Designing a minibinder against the CtsR regulator

An arginine stands out on a helix at the binding site of this target, a CtsR family transcriptional regulator from Lactobacillales. It offers a partner both a positively charged tip and a long, partly nonpolar stem.

Target sequence: MANLSDDIERYIKAYLQGMDEVELRRNEIASQFDCVPSQINYVINTRFTIPKGYVVESKRGGSGYIRISKLQIQDEGDLLDLLKAQILREMTPNQTRQYLVDLQRHGLLTKRETQLLLLVLTSPAISEDHDGNLWRSEMLREIIDQLRVLWD

Starting minibinder, 87 residues: GIEELIERVENYDGDDEEAKEILAFAKEILEAYLEDPNVDPEEFPTAYIKDLQNQLMMVAIDTDDDELIELIYEVSNVLEEILQSRQ

Predicted starting complex, target first:
């Protein structure tokens, strides 16, 4: 039996199949699937991401709409800009691991490069507090900047 | 929820035997979390959970199976919730 998250994902993808962009309201989707709006947020945040080819815009202030667009990347510089923008101010080891794997999925890192960076950036030698999280964020930004230079 | 995630781990039927083994170890922790969100540190030490997260990510690096990668992310996020609760 398919789970609710898969049903919601399939529903949204069906809307996008003939369009580059769709605007949805959390309340309307939640009512259709008889679920809470937080479950819609979970699906959006895990299934509609830049690595999977989507950009999500979320607006507050009354209506709570979600706008999901298919990502059209014209060159690697645009991709690097979008990926750099996704680096949070603080990056936990768990967030850093997933970000590195996503860079590999985009072809920006080889498997060996990903493994080495993962070992360094999530090393136990680096604190897991606020300062360590800031450091990981800065290192990821530097990695993106260096990838841009190396591709030129 | 977590019950649905445990079911997805159980039903993983891909060809990656290493992934199946690592996911089985993670499933034990997910099942403990389902029974009691305060997962016993003596049964599942912090270092063990962190090592398992690293092993999961090594599998994610080696595979081209996007569905497996997403499953690994979801499992790792629950493991992270357990670790955060211990701080």
């Amino acid at each position: 039996m398919a789970n609710l998250s898969d049903d919601i994902e399939r529903y949204i993808k069906a809307y996008l199949q003939g369009m580059d962009e769709v605007e949805l309201r959390r309340n309307e989707i939640a009512s259709q699937f008889d679920c809470v709006p937080s479950q819609i947020n979970y699906v959006i945040n895990t299934r509609f991401t830049i690595p999977k080819g989507y950009v999500v815009e979320s607006k507050r202030g009354g209506s709570g709409y979600i706008r999901i667009s298919k990502l059209q990347i014209q060159d690697e510089g645009d991709l690097l800009d979008l990926l750099k923008a996704q680096i949070l101010r603080e990056m936990t080891p768990n967030q850093t691991r997933q970000y590195l794997v996503d860079l590999q999925r985009h072809g920006l890192l080889t498997k060996r490069e990903t493994q080495l960076l993962l070992l360094v950036l999530t090393s136990p030698a680096i604190s897991e507090d606020h300062d360590g999280n800031l450091w990981r964020s800065e290192m990821l930004r530097e990695i993106i900047d260096q990838l841009r230079v190396l591709w030129d | 929820g977590i019950e649905e995630l445990i079911e997805r781990v159980e039903n993983y039927d891909g060809d990656d035997e290493e992934a199946k083994e690592i996911l089985a170890f993670a499933k034990e922790i997910l099942e403990a979390y389902l029974e009691d969100p305060n997962v016993d540190p003596e049964e599942f030490p912090t270092a063990y959970i962190k090592d398992l997260q690293n092993q999961l990510m090594m599998v994610a690096i080696d595979t081209d199976d996007d569905e497996l990668i997403e499953l690994i992310y979801e499992v790792s996020n629950v493991l992270e919730e357990i670790l955060q609760s211990r701080q």

That arginine is target R105, and the binder approaches it and the surrounding surface with helices 3 and 4. Everything said here about binding, structures and outcomes alike, comes from computational prediction rather than measurement. Each variant mutates the running best binder, initially the starting design, and is compared with it.

1. What happens when helix 4 receives both I69M and Y73F? Prediction: The pair is expected to hurt badly. Binder I69 rests against target R105, while binder Y73 lies across target Q98, V101 and D102, hydrogen bonding to D102 and the Q98 backbone. With a more flexible chain at 69 and no hydroxyl at 73, no reliable complex emerges, and either mutation could be responsible.

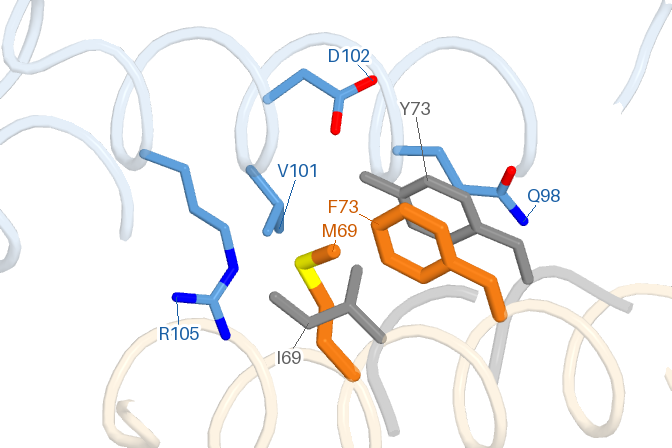
I69M and Y73F beside target Q98, V101, D102 and R105, with old side chains in gray, new ones in orange and target residues in blue. Dashes in these pictures mark polar contacts in a single prediction; the discussion ignores those that don't recur across predictions.

2. How does N77S, also in helix 4, fare? Prediction: It is expected to hurt. Asparagine hydrogen bonds to target N94 and Q98, whereas serine reaches only Q98. Binder Y73 gains a backbone hydrogen bond to target Q98, but this apparently does not compensate for a side chain too short to bridge the gap.

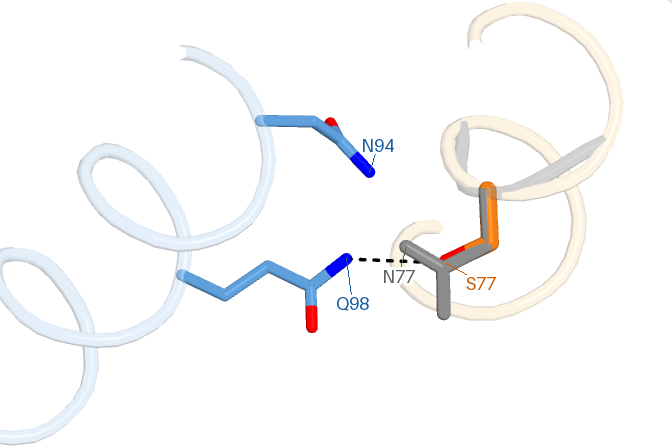
N77S with target N94 and Q98, the old binder superimposed on the new pose.

3. What about E4Q in helix 1 with A60G in helix 3? Prediction: This variant is expected to hurt greatly. Binder E4 has no consistent target contact and binder A60 only grazes target V101, so contacts do little to explain why the variant cannot be placed reliably. Glycine may loosen helix 3, though its effect is not isolated.

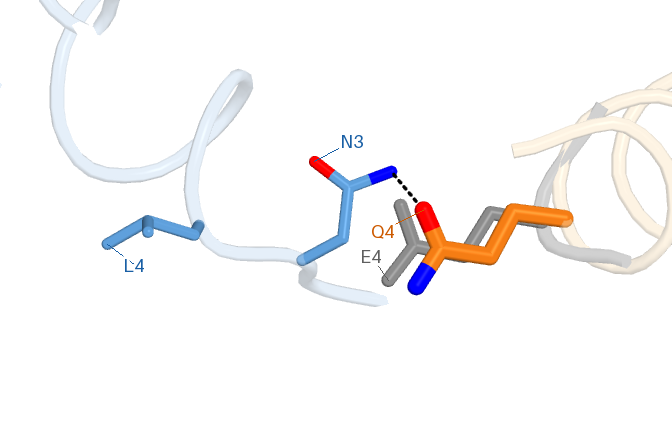
E4Q with target N3 and L4.

4. Does I61H in helix 3, paired with E70Q in helix 4, help or hurt? Prediction: Together they are expected to hurt severely. Binder I61 nestles among target Q104, K111, T114 and Q115, and binder E70 touches target K52 and forms a salt bridge with target R105. The variant introduces a polar ring and removes a negative charge, and its binding arrangement becomes uncertain.

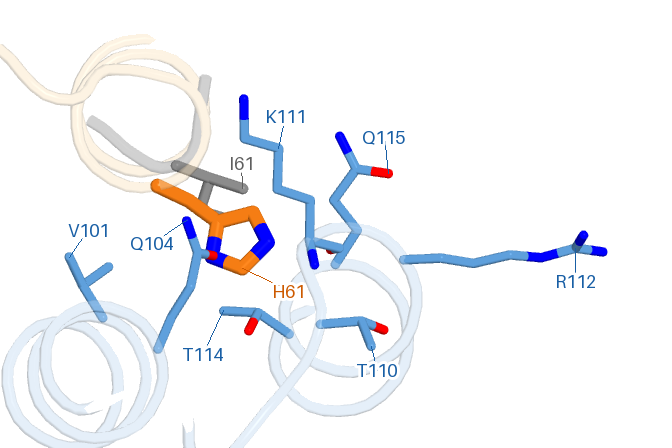
I61H among target Q104, K111, T114 and Q115, the variant superimposed on the earlier pose.

5. What follows from the neighboring mutations I69T and E70K? Prediction: They are expected to hurt. Threonine still leans on target R105, but lysine gives up target K52 and R105 for a salt bridge with target E57. The binder shifts, bringing its D64 into a salt bridge with target R60 and its D65 against target K59. Charge reversal plausibly drives this move, although the mutations cannot be separated.

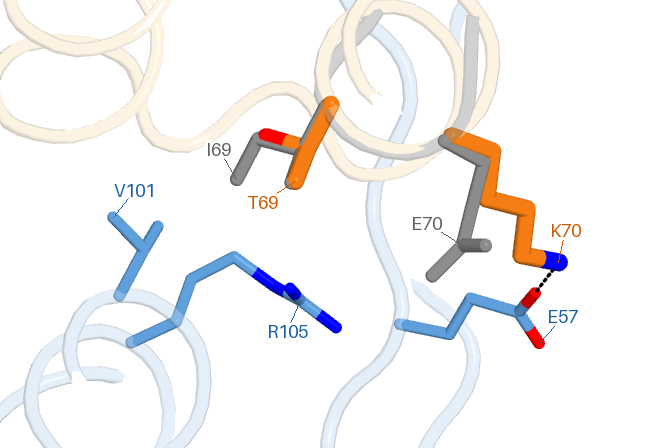
I69T and E70K with target E57, V101 and R105, the old binder superimposed on the new pose.

6. How do M57Q in helix 3 and E70M compare with the running best? Prediction: The combination is expected to hurt a great deal. Binder M57 normally lies against target R97. Glutamine makes that position more polar, while methionine at 70 cannot form the salt bridge to target R105. Either change might explain why no dependable pose results.

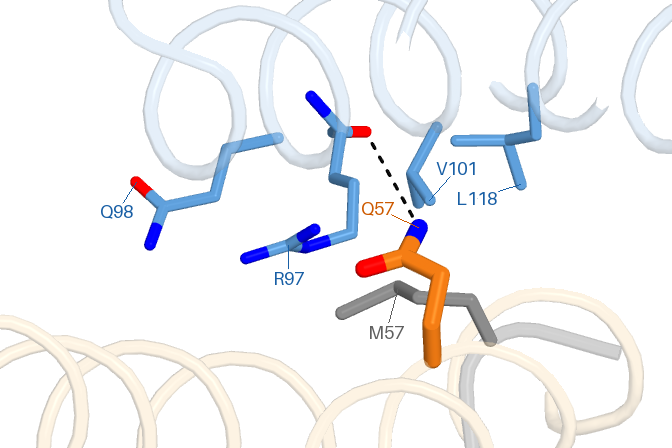
M57Q with target R97, Q98, V101 and L118.

7. What if helix 4 takes E74D and N77H? Prediction: These are expected to hurt sharply. Binder E74 hydrogen bonds to target Y42, and binder N77 to target N94 and Q98. A shorter acid and a bulkier ring may spoil the geometry of those bonds, but the modelled complex is too uncertain to tell.

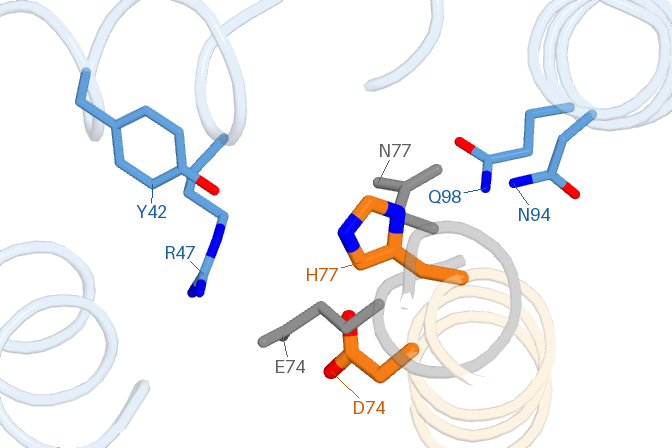
E74D and N77H with target Y42, R47, N94 and Q98.

8. What does I61H do alone? Prediction: It is expected to hurt severely. Even with binder E70 intact, the binder finds no convincing position, so this mutation would suffice to account for variant 4. The space among target Q104, K111, T114 and Q115 probably suits a compact aliphatic group better than a polar ring.

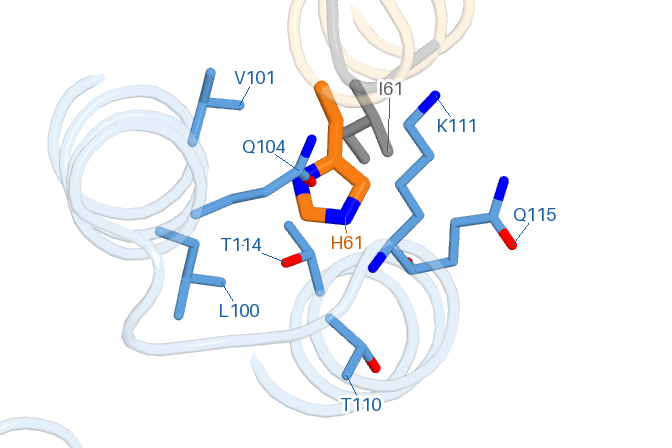
I61H with target V101, Q104, K111, T114 and Q115, the variant overlaid on the earlier pose.

9. And what does Y73F do alone? Prediction: It is expected to make little difference, and tyrosine stays. Phenylalanine loses contact with target D102 but still covers target Q98 and V101, with a backbone hydrogen bond to Q98. The ring therefore seems more important than its hydroxyl. This points to I69M, alone or in combination, as the problem in variant 1.

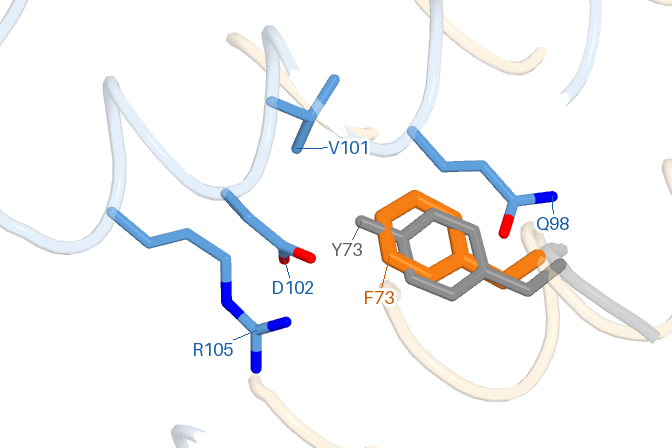
Y73F with target Q98, V101, D102 and R105.

10. Where does R8K in helix 1, combined with I61V, lead? Prediction: The pair is expected to help, and both mutations enter the running best. Neither residue at binder position 8 makes a steady target contact. Valine retains the backbone hydrogen bond to target Q104 and the packing against target K111 and Q115, though not against Q104 and T114. Binder M58 now reaches target L118. A smaller branched residue may let helix 3 settle more comfortably, but neither mutation can claim the credit alone.

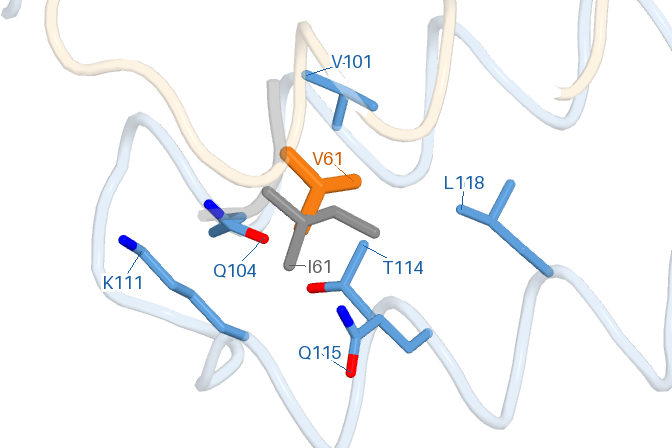
I61V with target Q104, K111, T114, Q115 and L118.

11. What is the effect of A60M with E70Q? Prediction: They are expected to hurt greatly. In the running best, binder A60 sits against target V101 and binder E70 pairs with target R105. Methionine may crowd the former contact while glutamine removes the charge from the latter, and no trustworthy pose remains.

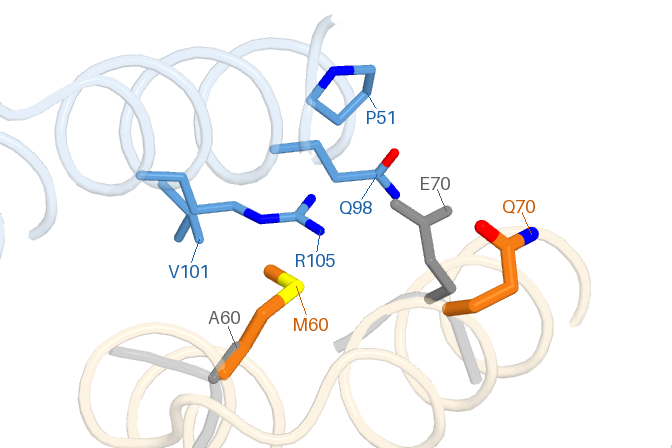
A60M and E70Q with target P51, Q98, V101 and R105, the variant overlaid on the earlier pose.

12. How does the single mutation E70F turn out? Prediction: This one is expected to hurt. The ring lies against target T46 and R105, and binder E67 gains packing and a backbone hydrogen bond with target Y42. The salt bridge to target R105 is gone, however, which suggests that a complementary charge is worth more here than extra contact surface.

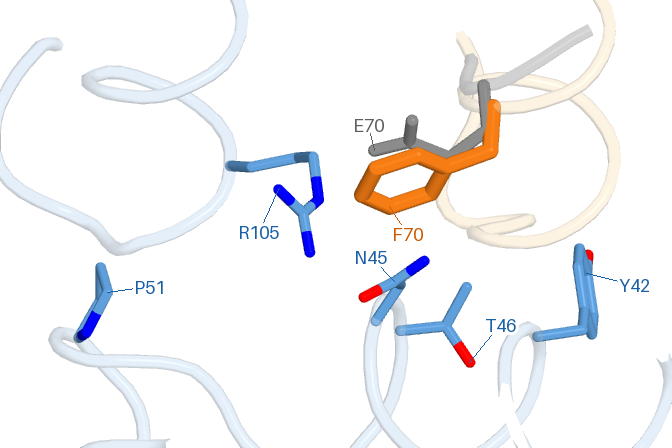
E70F with target Y42, T46 and R105.

13. What comes of F25E in helix 2 with Q53I in helix 3? Prediction: This variant is expected to help, and it becomes the running best. Binder position 25 has no lasting target contact before or after. Glutamine at 53 only brushes target N94 and R97, whereas isoleucine presses against R97, probably along its nonpolar stem. Binder E80 gains a salt bridge to target R97, and binder S76 and E80 add backbone-mediated hydrogen bonds with target N94. In exchange, binder N54 loses its hydrogen bond to target R97, and binder M58 leaves target L118. Q53I offers the more direct explanation, but F25E may contribute.

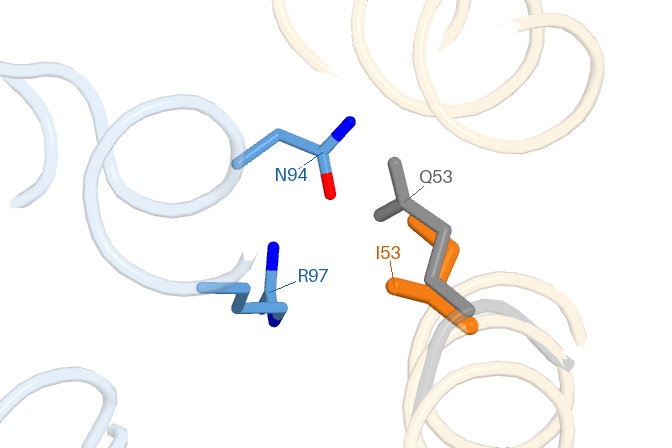
Q53I with target N94 and R97.

14. How does the design respond to Y73L and E80K in helix 4? Prediction: The pair is expected to hurt badly. Leucine removes the aromatic ring spanning target Q98, V101 and D102. Lysine puts a positive charge where binder E80 pairs with target R97 and touches target P93 and N94. Lost packing and repulsion are both plausible causes, though there is no reliable structure to inspect.

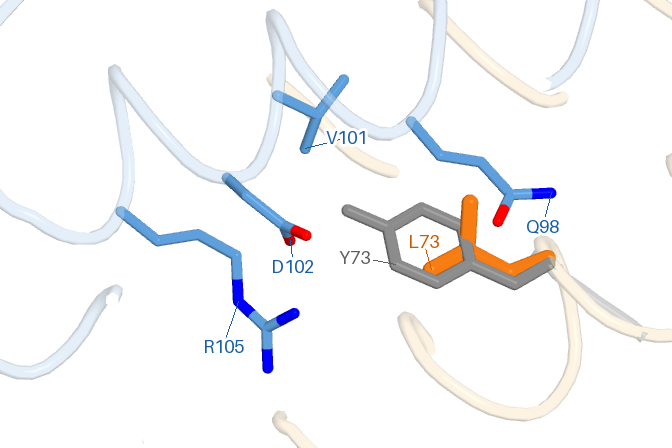
Y73L with target Q98, V101, D102 and R105, the variant superimposed on the earlier pose.

15. What if Y73L comes with S76M instead? Prediction: This too is expected to hurt greatly. Binder S76, in helix 4, hydrogen bonds to target N94, and methionine replaces its small hydroxyl with nonpolar bulk. The pose is again unresolved. Suspicion falls on the shared Y73L, but no variant tests it alone.

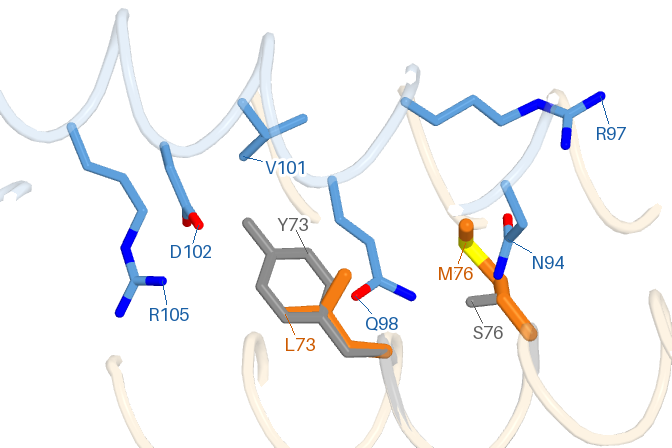
Y73L and S76M with target N94, Q98, V101 and D102, the variant overlaid on the earlier pose.

16. Does A60Q help or hurt? Prediction: It is expected to hurt a great deal. Alanine only skims target V101, while glutamine rests on it and hydrogen bonds to target Q98. Yet the binder shifts, its M57 meeting target L118 and its Y73 meeting target N94. Binder I53, M58 and E70 lose their respective contacts with target R97, Q115 and R105. The longer side chain seems to act as a wedge, gaining local contacts at the expense of the wider interface.

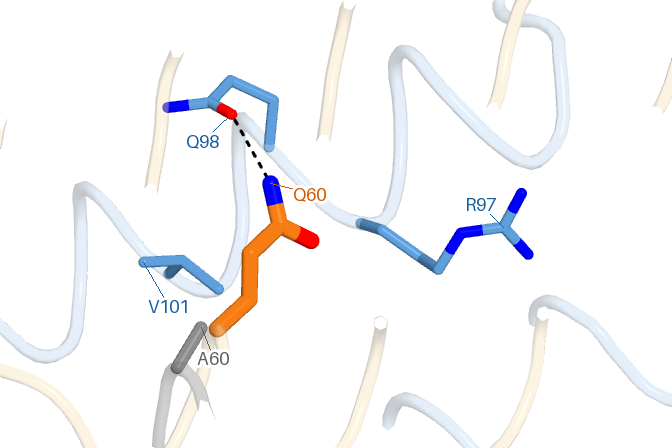
A60Q with target R97, Q98 and V101.

17. What does M57F do? Prediction: It is expected to help, and it joins the running best. Methionine contacts target R97, whereas phenylalanine spreads over target R97, Q98 and V101. Binder A60 also closes onto target V101, although binder E80 loses its hydrogen bond to the target N94 backbone. A broad, rigid ring probably fits this surface of valine and side-chain stems more fully.

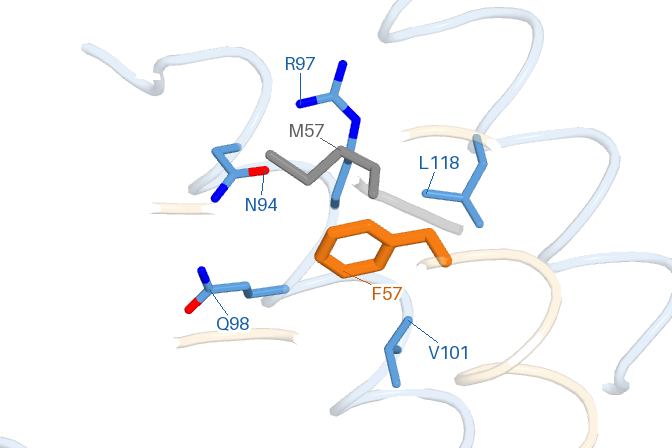
M57F with target R97, Q98, V101 and L118.

18. What about F57D at the same position? Prediction: The mutation is expected to hurt severely. A short, charged group replaces the ring covering target R97, Q98 and V101, and no credible complex is modelled. Despite the nearby arginine, this position appears to need nonpolar coverage more than an opposite charge.

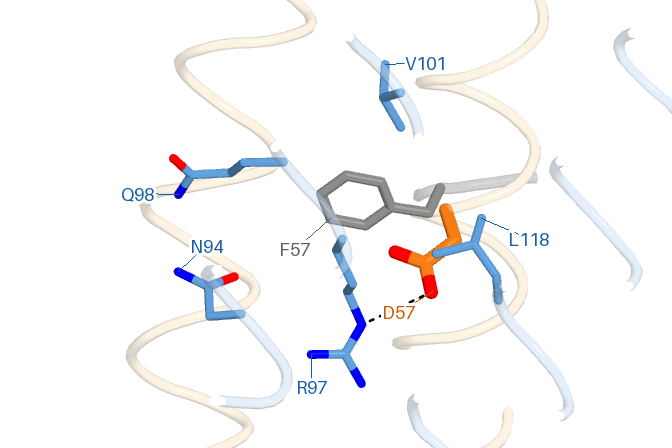
F57D with target R97, Q98, V101 and L118.

The best design overall is variant 17, which carries R8K, F25E, Q53I, M57F and I61V. It is predicted to be far better than the starting design, and its interface is modelled with confidence.

Final sequence: GIEELIEKVENYDGDDEEAKEILAEAKEILEAYLEDPNVDPEEFPTAYIKDLINQLFMVAVDTDDDELIELIYEVSNVLEEILQSRQ

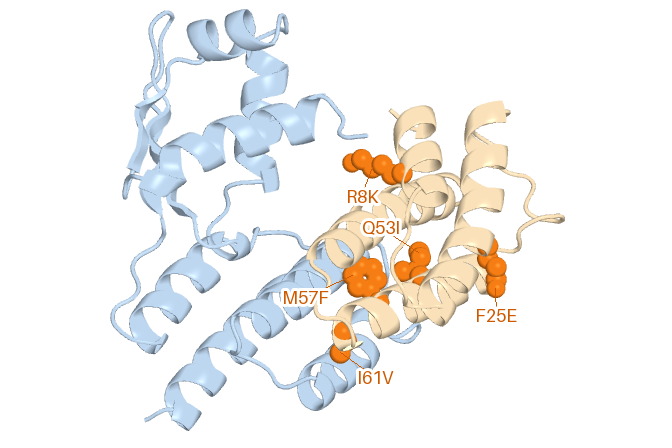
The whole final complex, with the target in pale blue, the binder in pale orange and side chains that differ from the start as orange spheres.

On binder helix 3, the predictions favor nonpolar side chains of well-matched size. Phenylalanine at 57, over target R97, Q98 and V101, has the clearest support. Alanine suits position 60, beside target V101. Isoleucine at 53 meets target R97, and valine at 61 fits among target K111, T114 and Q115 in the final model, though each arrives alongside another mutation.

On binder helix 4, they favor an aromatic ring at 73, surrounded mostly by polar partners. Glutamate at 70 pairs with target K52 and R105, and asparagine at 77 bridges target N94 and Q98. The final design also keeps binder D66 and I69 at target R105, binder S76 at target N94 and binder E80 at target R97, although none is tested alone.

The predictions argue against a charged aspartate at 57, a long side chain at 60, histidine at 61, loss of the acid at 70 and shortening to serine at 77. They also caution against new contacts that come at the price of displacing the rest of the interface.